Q: The starting design is an antibody Fv against a cyanophycin synthase-like N-terminal domain-containing protein from Eggerthellaceae.

Target: MLVLERIAVRADRISVLVRLAPGAPRRTDAALAARVVAAFPDLPRHACVNDRGSTFSAVMNDTPLPHLLEHLVISLMLRDDATPAHAVHVGTTEWLNEAEGLARVEVTYTDDLVALRALRDATAFLNDEGRE

Starting design: VH: DVQLQESGPSLVKPSQTLSLTCSVTGDNIIINMGSWIRKFPGNRLEYMGFVLLSGRTGYNPSLKSRISITRDTSKNQYYLDLNSVTTEDTATYYCANEFNMYWGQGTLVTVSA VL: DIVLTQSPATLSVTPGNSVSLSCRASQSVSTKLHWYQQKSHESPRLLIKYASTRNSGIPSRFSGSGSGTDFTLSINSVETEDFGMYFCQQEYGDLITFGGGTKLEIK

Structure prediction before any mutation:
């Protein structure tokens, strides 16, 4: 479903190229969003720059799947014990080639090991939920 | 595609340092988390540790006083040093790209007088 | 350390029959449990990640299930190429550990 093609851990952020497999959904839907929120109840309240509101809740039922991945990574990093309680993470997602399902996701981190593990776990979570 | 290859001596004497190299080849070579795993005679696997692209490491506590994992990004290599070996360190040693779950082919190291 | 106990140690099967391999963890590992196959003189090959997700290129006859402490690898209609060692591995704890393995052999 989602394939991570290139992962670059830089000094203050992780950058990843995300490819959606042929036939994989390009966007979230209400059913997926509901299942994801059950596991990550903080997601709707994430601050998010979008054209419908100021939080992820405004778009989470219909947003690019790599954008959901970005917010899952942030949620996993924030719940990790090694992350400072006041940590703020900034994320971006952009299509590099929407027709081919290729996006770039970037997220700032406080701990590079935490960021790498969050990326792996978020990807696994989405790939497992996408099987239904 | 990415390939990992272990290299180093196949025979090491007790009390010496075992030093191995993992060489990474292929297109778009980024190993964000390089690790070492060994398989003892009798098929027991033991995770030894990792090194991140930043140079940060994490080690199996049972090896912590004897192990060092380092890297040279300019050569696309990372390294294992295991000090003060005994015959109990005889094993097949694998390097791996832990994130993508690719393993090298393994190299047998025998520790013998 | 989280101990993974695999059973049985050896499993003999006639090709075409189905088998299940068990992995039990000494404490919960959630779904952070992976399965590997290793044939003689080969590197371990990842089969199942996160308890139930087949790795790319793995035949559909392989499936995984479980969470917490009890996990199962199932092989439906074993083929001759499936004989070899099977290991479970957890990454929940700070230290990655492996099970002792199950040898799958021809009956």
């Amino acid at each position: 479903m989602l394939v991570l093609e290139r992962i670059a851990v830089r000094a203050d952020r992780i950058s990843v190229l995300v490819r959606l497999a042929p036939g994989a959904p390009r966007r979230t839907d209400a059913a997926l969003a509901a299942r994801v929120v059950a596991a990550f109840p903080d997601l709707p309240r994430h601050a998010c720059v979008n054209d419908r509101g100021s939080t992820f809740s405004a778009v989470m039922n219909d947003t690019p799947l790599p954008h959901l991945l970005e917010h899952l990574v942030i949620s996993l990093m924030l719940r990790d014990d090694a992350t400072p309680a006041h940590a703020v993470h900034v994320g971006t997602t952009e299509w590099l080639n929407e027709a081919e399902g290729l996006a770039r996701v970037e997220v700032t981190y406080t701990d590079d090991l935490v960021a790498l593990r969050a990326l792996r776990d978020a990807t696994a979570f989405l790939n497992d939920e996408g099987r239904e | 595609d990415v390939q990992l290859q272990e290299s180093g001596p196949s025979l090491v004497k007790p009390s010496q340092t075992l030093s191995l190299t993992c060489s990474v080849t292929g297109d778009n070579i980024i190993i964000n988390m390089g690790s070492w795993i060994r398989k003892f005679p009798g098929n027991r696997l033991e995770y030894m540790g990792f090194v991140l692209l930043s140079g940060r490491t994490g080690y199996n506590p049972s090896l912590k006083s004897r192990i060092s994992i380092t890297r040279d990004t300019s050569k696309n290599q990372y390294y294992l040093d295991l000090n003060s070996v005994t015959t109990e360190d005889t094993a097949t040693y694998y390097c791996a790209n832990e994130f993508n779950m690719y393993w090298g082919q393994g190299t047998l190291v025998t520790v013998s007088a | 350390d989280i101990v993974l106990t695999q059973s049985p140690a050896t499993l003999s099967v006639t090709p075409g029959n189905s088998v299940s391999l068990s992995c039990r963890a000494s404490q919960s590992v959630s779904t952070k449990l992976h399965w590997y196959q290793q044939k003689s003189h080969e590197s371990p090959r990842l089969l199942i990640k996160y308890a139930s997700t087949r790795n790319s290129g793995i035949p559909s006859r392989f499936s995984g299930s479980g969470s917490g402490t009890d996990f199962t690898l199932s092989i439906n209609s074993v083929e001759t190429e499936d004989f070899g060692m099977y290991f479970c591995q957890q990454e929940y704890g700070d230290l990655i550990t492996f099970g002792g393995g199950t040898k799958l052999e021809i009956k």

With each chain numbered sequentially, how does the antibody sit?

A: All structures and outcomes here are computed from modelled interfaces, not measured. Heavy N32, F50, L52 and F99 cover a hydrophobic patch formed by target strand residues I7 and V9 and helix residues L113 and L116. Heavy R56 pairs with target D111 and D112, while light E91 and K32 pair with target R120 and D121, respectively.

Q: What does heavy N28→D/R56→F/E98→I do?

A: Besides its salt bridges, heavy R56 contacts target L113; heavy N28 and E98 graze target R6 and R120, respectively. Predicted affinity decreases sharply, and no reliable pose emerges. Losing the salt bridges is a plausible cause, though the substitutions cannot be separated.

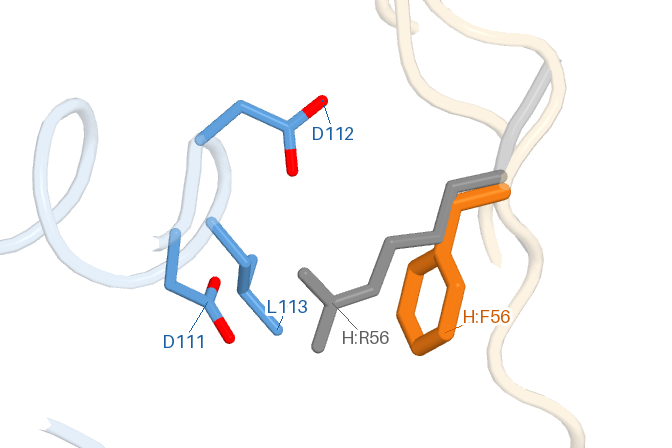
Heavy R56→F near target D111, D112 and L113, with the old side chain gray, the new one orange and target residues blue. Each close-up shows one of several predicted models, with close polar atoms joined by dashes; the discussion ignores those that don't recur across predictions.

Q: And light E91→Q?

A: The glutamate bridges to target R120 but lies near the like-charged target D121. The variant is far inferior by the score and cannot be placed confidently. Glutamine is similar in size but neutral, suggesting that the attraction outweighs the repulsion.

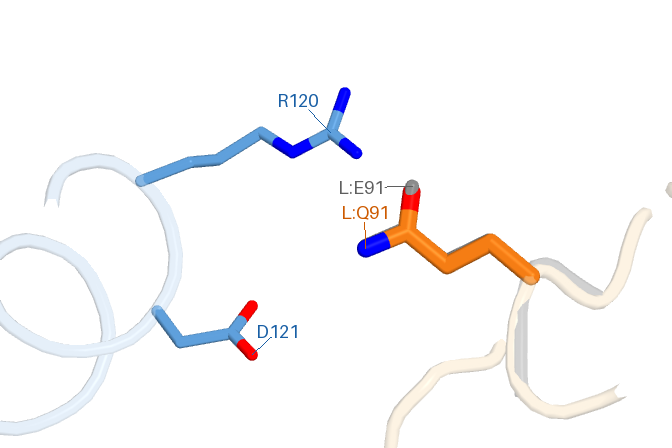
Light E91→Q beside target R120 and D121.

Q: How about heavy I30→T?

A: The isoleucine rests against target R6. The predicted effect is negative, and the pose is uncertain. Smaller, more polar threonine may offer less packing surface.

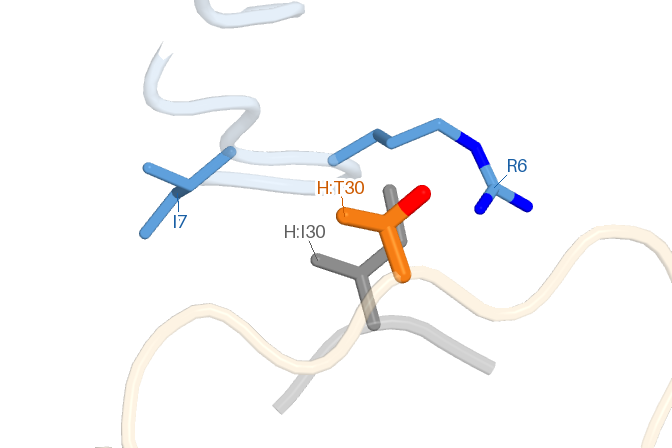
Heavy I30→T with target R6 and I7.

Q: What comes of light S52→W?

A: The serine only brushes target R131. The substitution is predicted to be tolerated, without improving on the starting design. Tryptophan lies against target D128 and R131, while heavy I30 loses target R6. The added contact brings no evident net benefit.

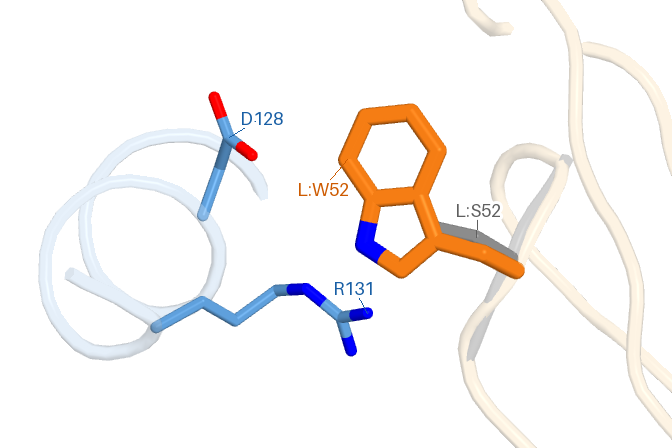
Light S52→W near target D128 and R131.

Q: What about heavy R56→Y/F99→D with light Y50→R?

A: Heavy R56 holds the target's acidic pair, heavy F99 nestles among target I7, L116 and R120, and light Y50 meets target A124. The combination is predicted to be severely damaging, with no dependable pose. Lost salt bridges and a carboxylate in largely hydrophobic surroundings could both contribute.

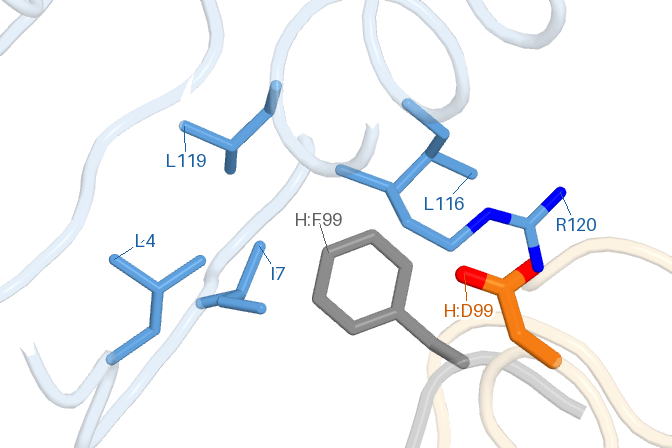
Heavy F99→D among target L4, I7, L116, L119 and R120.

Q: And heavy L53→M/S54→M?

A: Heavy L53 skims target V9, and heavy S54 hydrogen-bonds to target D112. The predicted effect is strongly negative, leaving the pose unresolved. Methionine lacks serine's hydroxyl and needs more room, which may explain part of the loss.

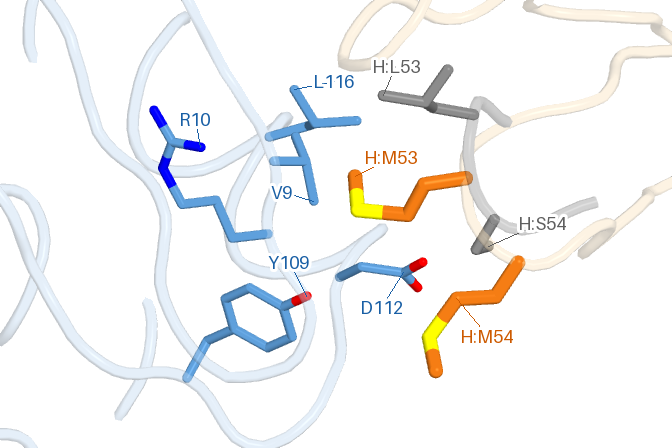
Heavy L53→M/S54→M near target V9, R10, Y109, D112 and L116.

Q: How does heavy N32→I/L52→W fare?

A: Heavy N32 touches target I7 and V9 and hydrogen-bonds to the I7 backbone; heavy L52 lies against target D112 and L113. Predicted affinity decreases greatly, with no trustworthy pose. Bulky tryptophan or isoleucine's branching near the backbone might crowd the interface.

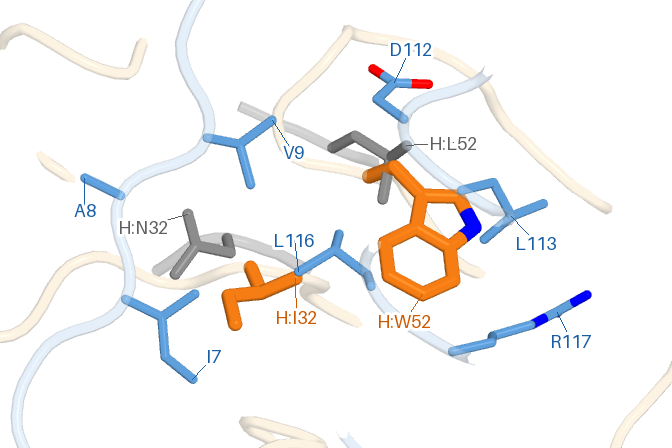
Heavy N32→I/L52→W with target I7, V9, D112 and L113.

Q: What happens with light Y50→I?

A: The tyrosine leans on target A124. The variant is about level by the score, so the starting design remains the running best. Isoleucine contacts target R120 and D121 instead, and light T53 takes over target A124, suggesting that the ring is replaceable.

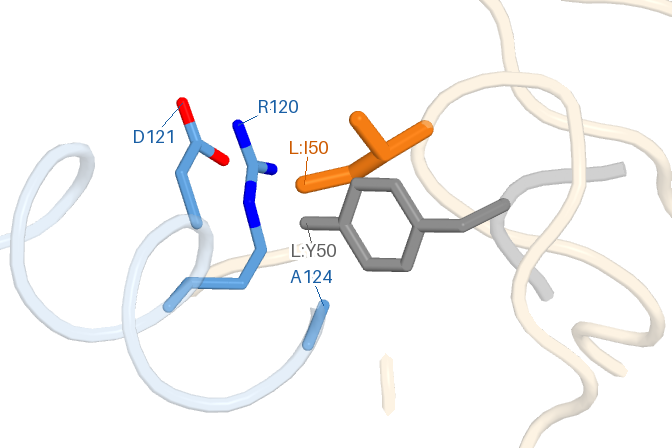
Light Y50→I beside target R120, D121 and A124.

Q: And light S52→T?

A: This is the serine that grazes target R131. Predicted affinity is essentially unchanged, and the substitution is not kept. Threonine makes the same glancing contact. Heavy I30 again loses target R6 without apparent cost, so that contact alone hardly explains the heavy I30→T result.

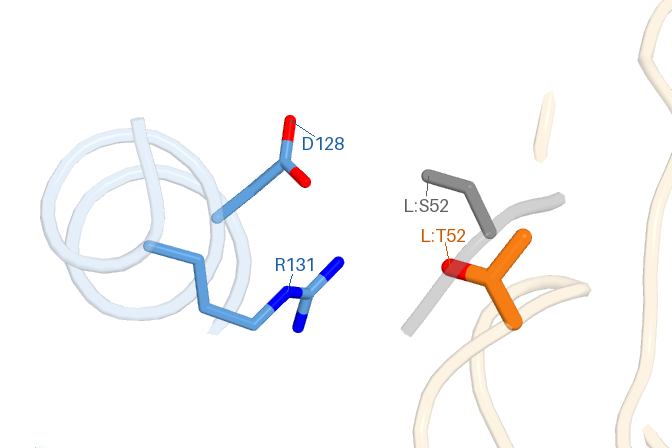
Light S52→T with target D128 and R131.

Q: What about heavy L53→I/M101→F with light D94→R?

A: Heavy L53 just reaches target V9, while heavy M101 and light D94 have no consistent target contact. The variant is far superior by the score and becomes the running best. Heavy I53 now sits against target V9 and heavy F101 against target R120, while light R94 bridges to target D111 and touches target L113.

The pose shifts, bringing heavy M33 and L52 onto target L116 and costing heavy N32 its hydrogen bond. Replacing an acid with a base near target D111 probably helps, as may the closer packing, but no substitution can take sole credit.

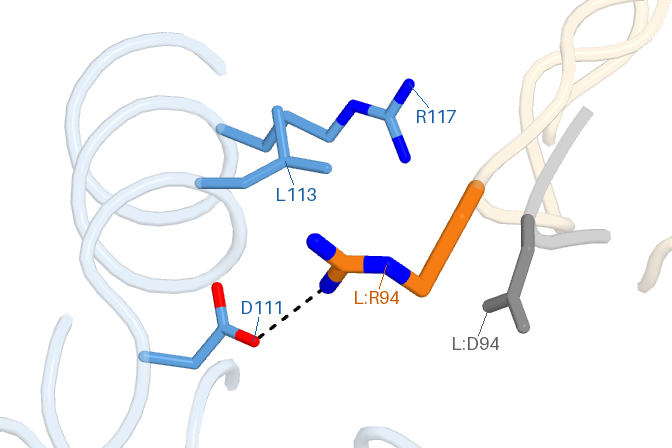
Light D94→R near target D111, L113 and R117.

Q: From there, what does heavy R56→S/F101→E with light R94→T do?

A: Both arginines bridge to target D111, heavy R56 also to target D112, and heavy F101 covers target R120. This is predicted to be highly damaging, and no convincing pose is found. Withdrawing both positive charges from the acidic patch is a likely reason, though losing the ring may matter too.

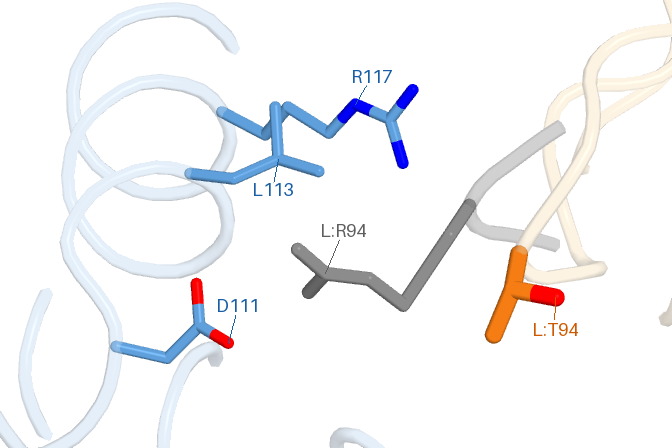
Light R94→T near target D111, L113 and R117.

Q: And heavy I30→T with light E91→D?

A: In the running best, heavy I30 contacts target R6, and light E91 bridges to target R117 and R120. The predicted effect is neutral, so the pair is not adopted. The shorter light D91 keeps target R120, and heavy E98 picks up target R117. Heavy T30 only brushes target I7, heavy I31 takes over target R6, and heavy F101 loses target R120. These exchanges may roughly cancel.

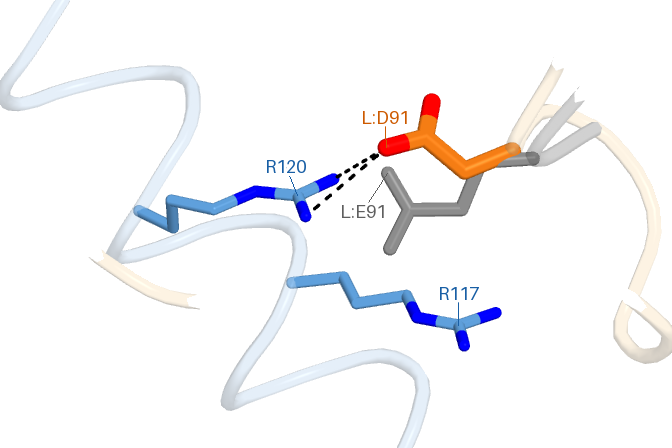
Light E91→D beside target R117 and R120.

Q: How does heavy N32→L fare?

A: The asparagine now simply rests against target I7. Predicted affinity increases, making this the running best. Leucine keeps that contact and reaches target R120. With the hydrogen bond already gone, a nonpolar side chain probably suits this patch better. The earlier isoleucine here differed in shape, came with heavy L52→W and replaced an asparagine that still made the bond.

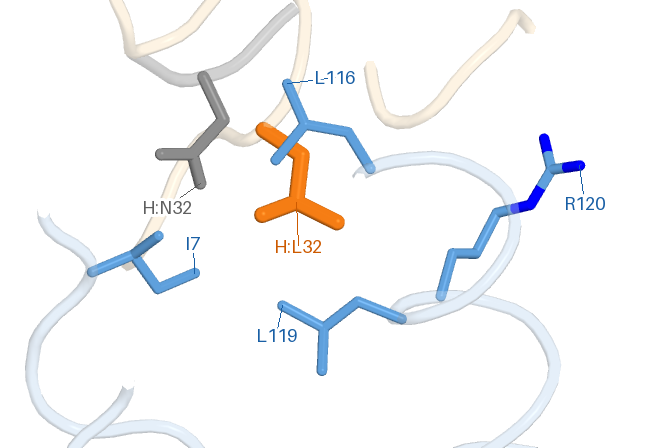
Heavy N32→L among target I7, L116, L119 and R120.

Q: What about heavy M33→I with light E91→D?

A: Heavy M33 has no stable target contact at this stage, and light E91 bridges to target R117 and R120. The pair is predicted to be advantageous and is carried forward. Heavy I33 settles against target L113 and L116. Light D91 retains target R120, while target R117 gains a salt bridge from heavy E98 and a backbone hydrogen bond with light R94. The new hydrophobic packing may drive the gain, but neither substitution appears alone.

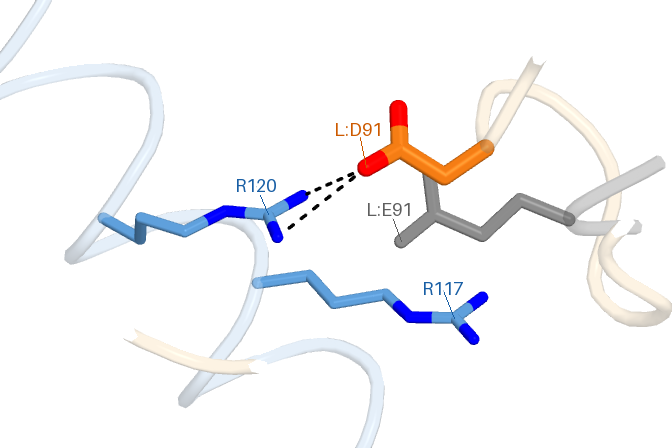
Light E91→D with target R117 and R120.

Q: And light S30→G/N55→D?

A: Neither residue steadily touches the target. Predicted affinity stays about the same, and the running best stands. The replacements make no lasting contact either, which probably explains the indifference.

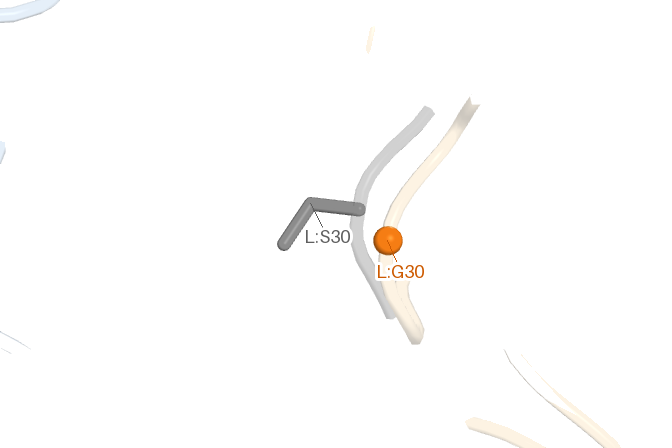
Light S30→G, with no target residue close enough to draw.

Q: What comes of heavy I33→E/E98→L with light T31→S?

A: Heavy I33 covers target L113 and L116. Heavy E98 bridges to target R117 and has a backbone hydrogen bond with target R120, while light T31 makes no steady contact. The variant is inferior by the score. In a shifted pose, heavy E33 disengages, heavy L98 merely grazes target R120, and light S31 remains uninvolved. Heavy F99 and F101 also lose contacts. Both heavy substitutions seem mismatched, putting charge by leucines and removing an arginine's partner.

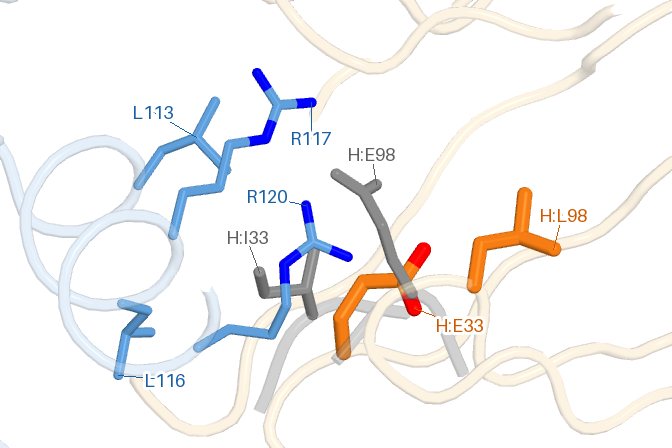
Heavy I33→E/E98→L near target L113, L116, R117 and R120.

Q: Which design is best overall?

A: The one carrying heavy N32→L/M33→I/L53→I/M101→F and light E91→D/D94→R. It is far superior to the start by the score, with a confidently predicted interface.

Final design: VH: DVQLQESGPSLVKPSQTLSLTCSVTGDNIIILIGSWIRKFPGNRLEYMGFVLISGRTGYNPSLKSRISITRDTSKNQYYLDLNSVTTEDTATYYCANEFNFYWGQGTLVTVSA VL: DIVLTQSPATLSVTPGNSVSLSCRASQSVSTKLHWYQQKSHESPRLLIKYASTRNSGIPSRFSGSGSGTDFTLSINSVETEDFGMYFCQQDYGRLITFGGGTKLEIK

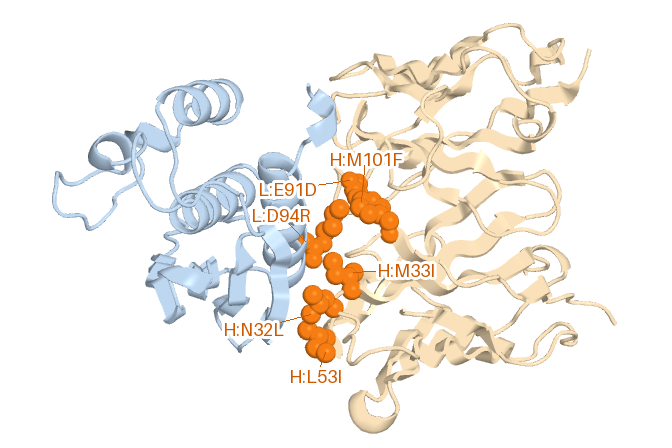
The final complex, with the target pale blue, the binder pale orange and side chains that differ from the start as orange spheres.

Q: What does this target want from a binder?

A: The predictions favor a hydrophobic center flanked by matched charges. Aliphatic heavy L32, I33, L52 and I53, with aromatic heavy F50 and F99, cover target I7, V9, L113 and L116, while the heavy F101 ring meets target R120. Target D111 and D112 suit positive heavy R56 and light R94, plus the small hydrogen-bonding heavy S54. Target R117 and R120 suit acids at heavy 98 and light 91, and target D121 pairs with light K32.

Light 30, 50, 52 and 55 appear permissive. The predictions argue against neutralizing light 91 or placing threonine alone at heavy 30. On the less direct evidence of combined substitutions, they also disfavor removing the other charge partners, putting acids in the hydrophobic center, and adding bulk at heavy 52 or 54.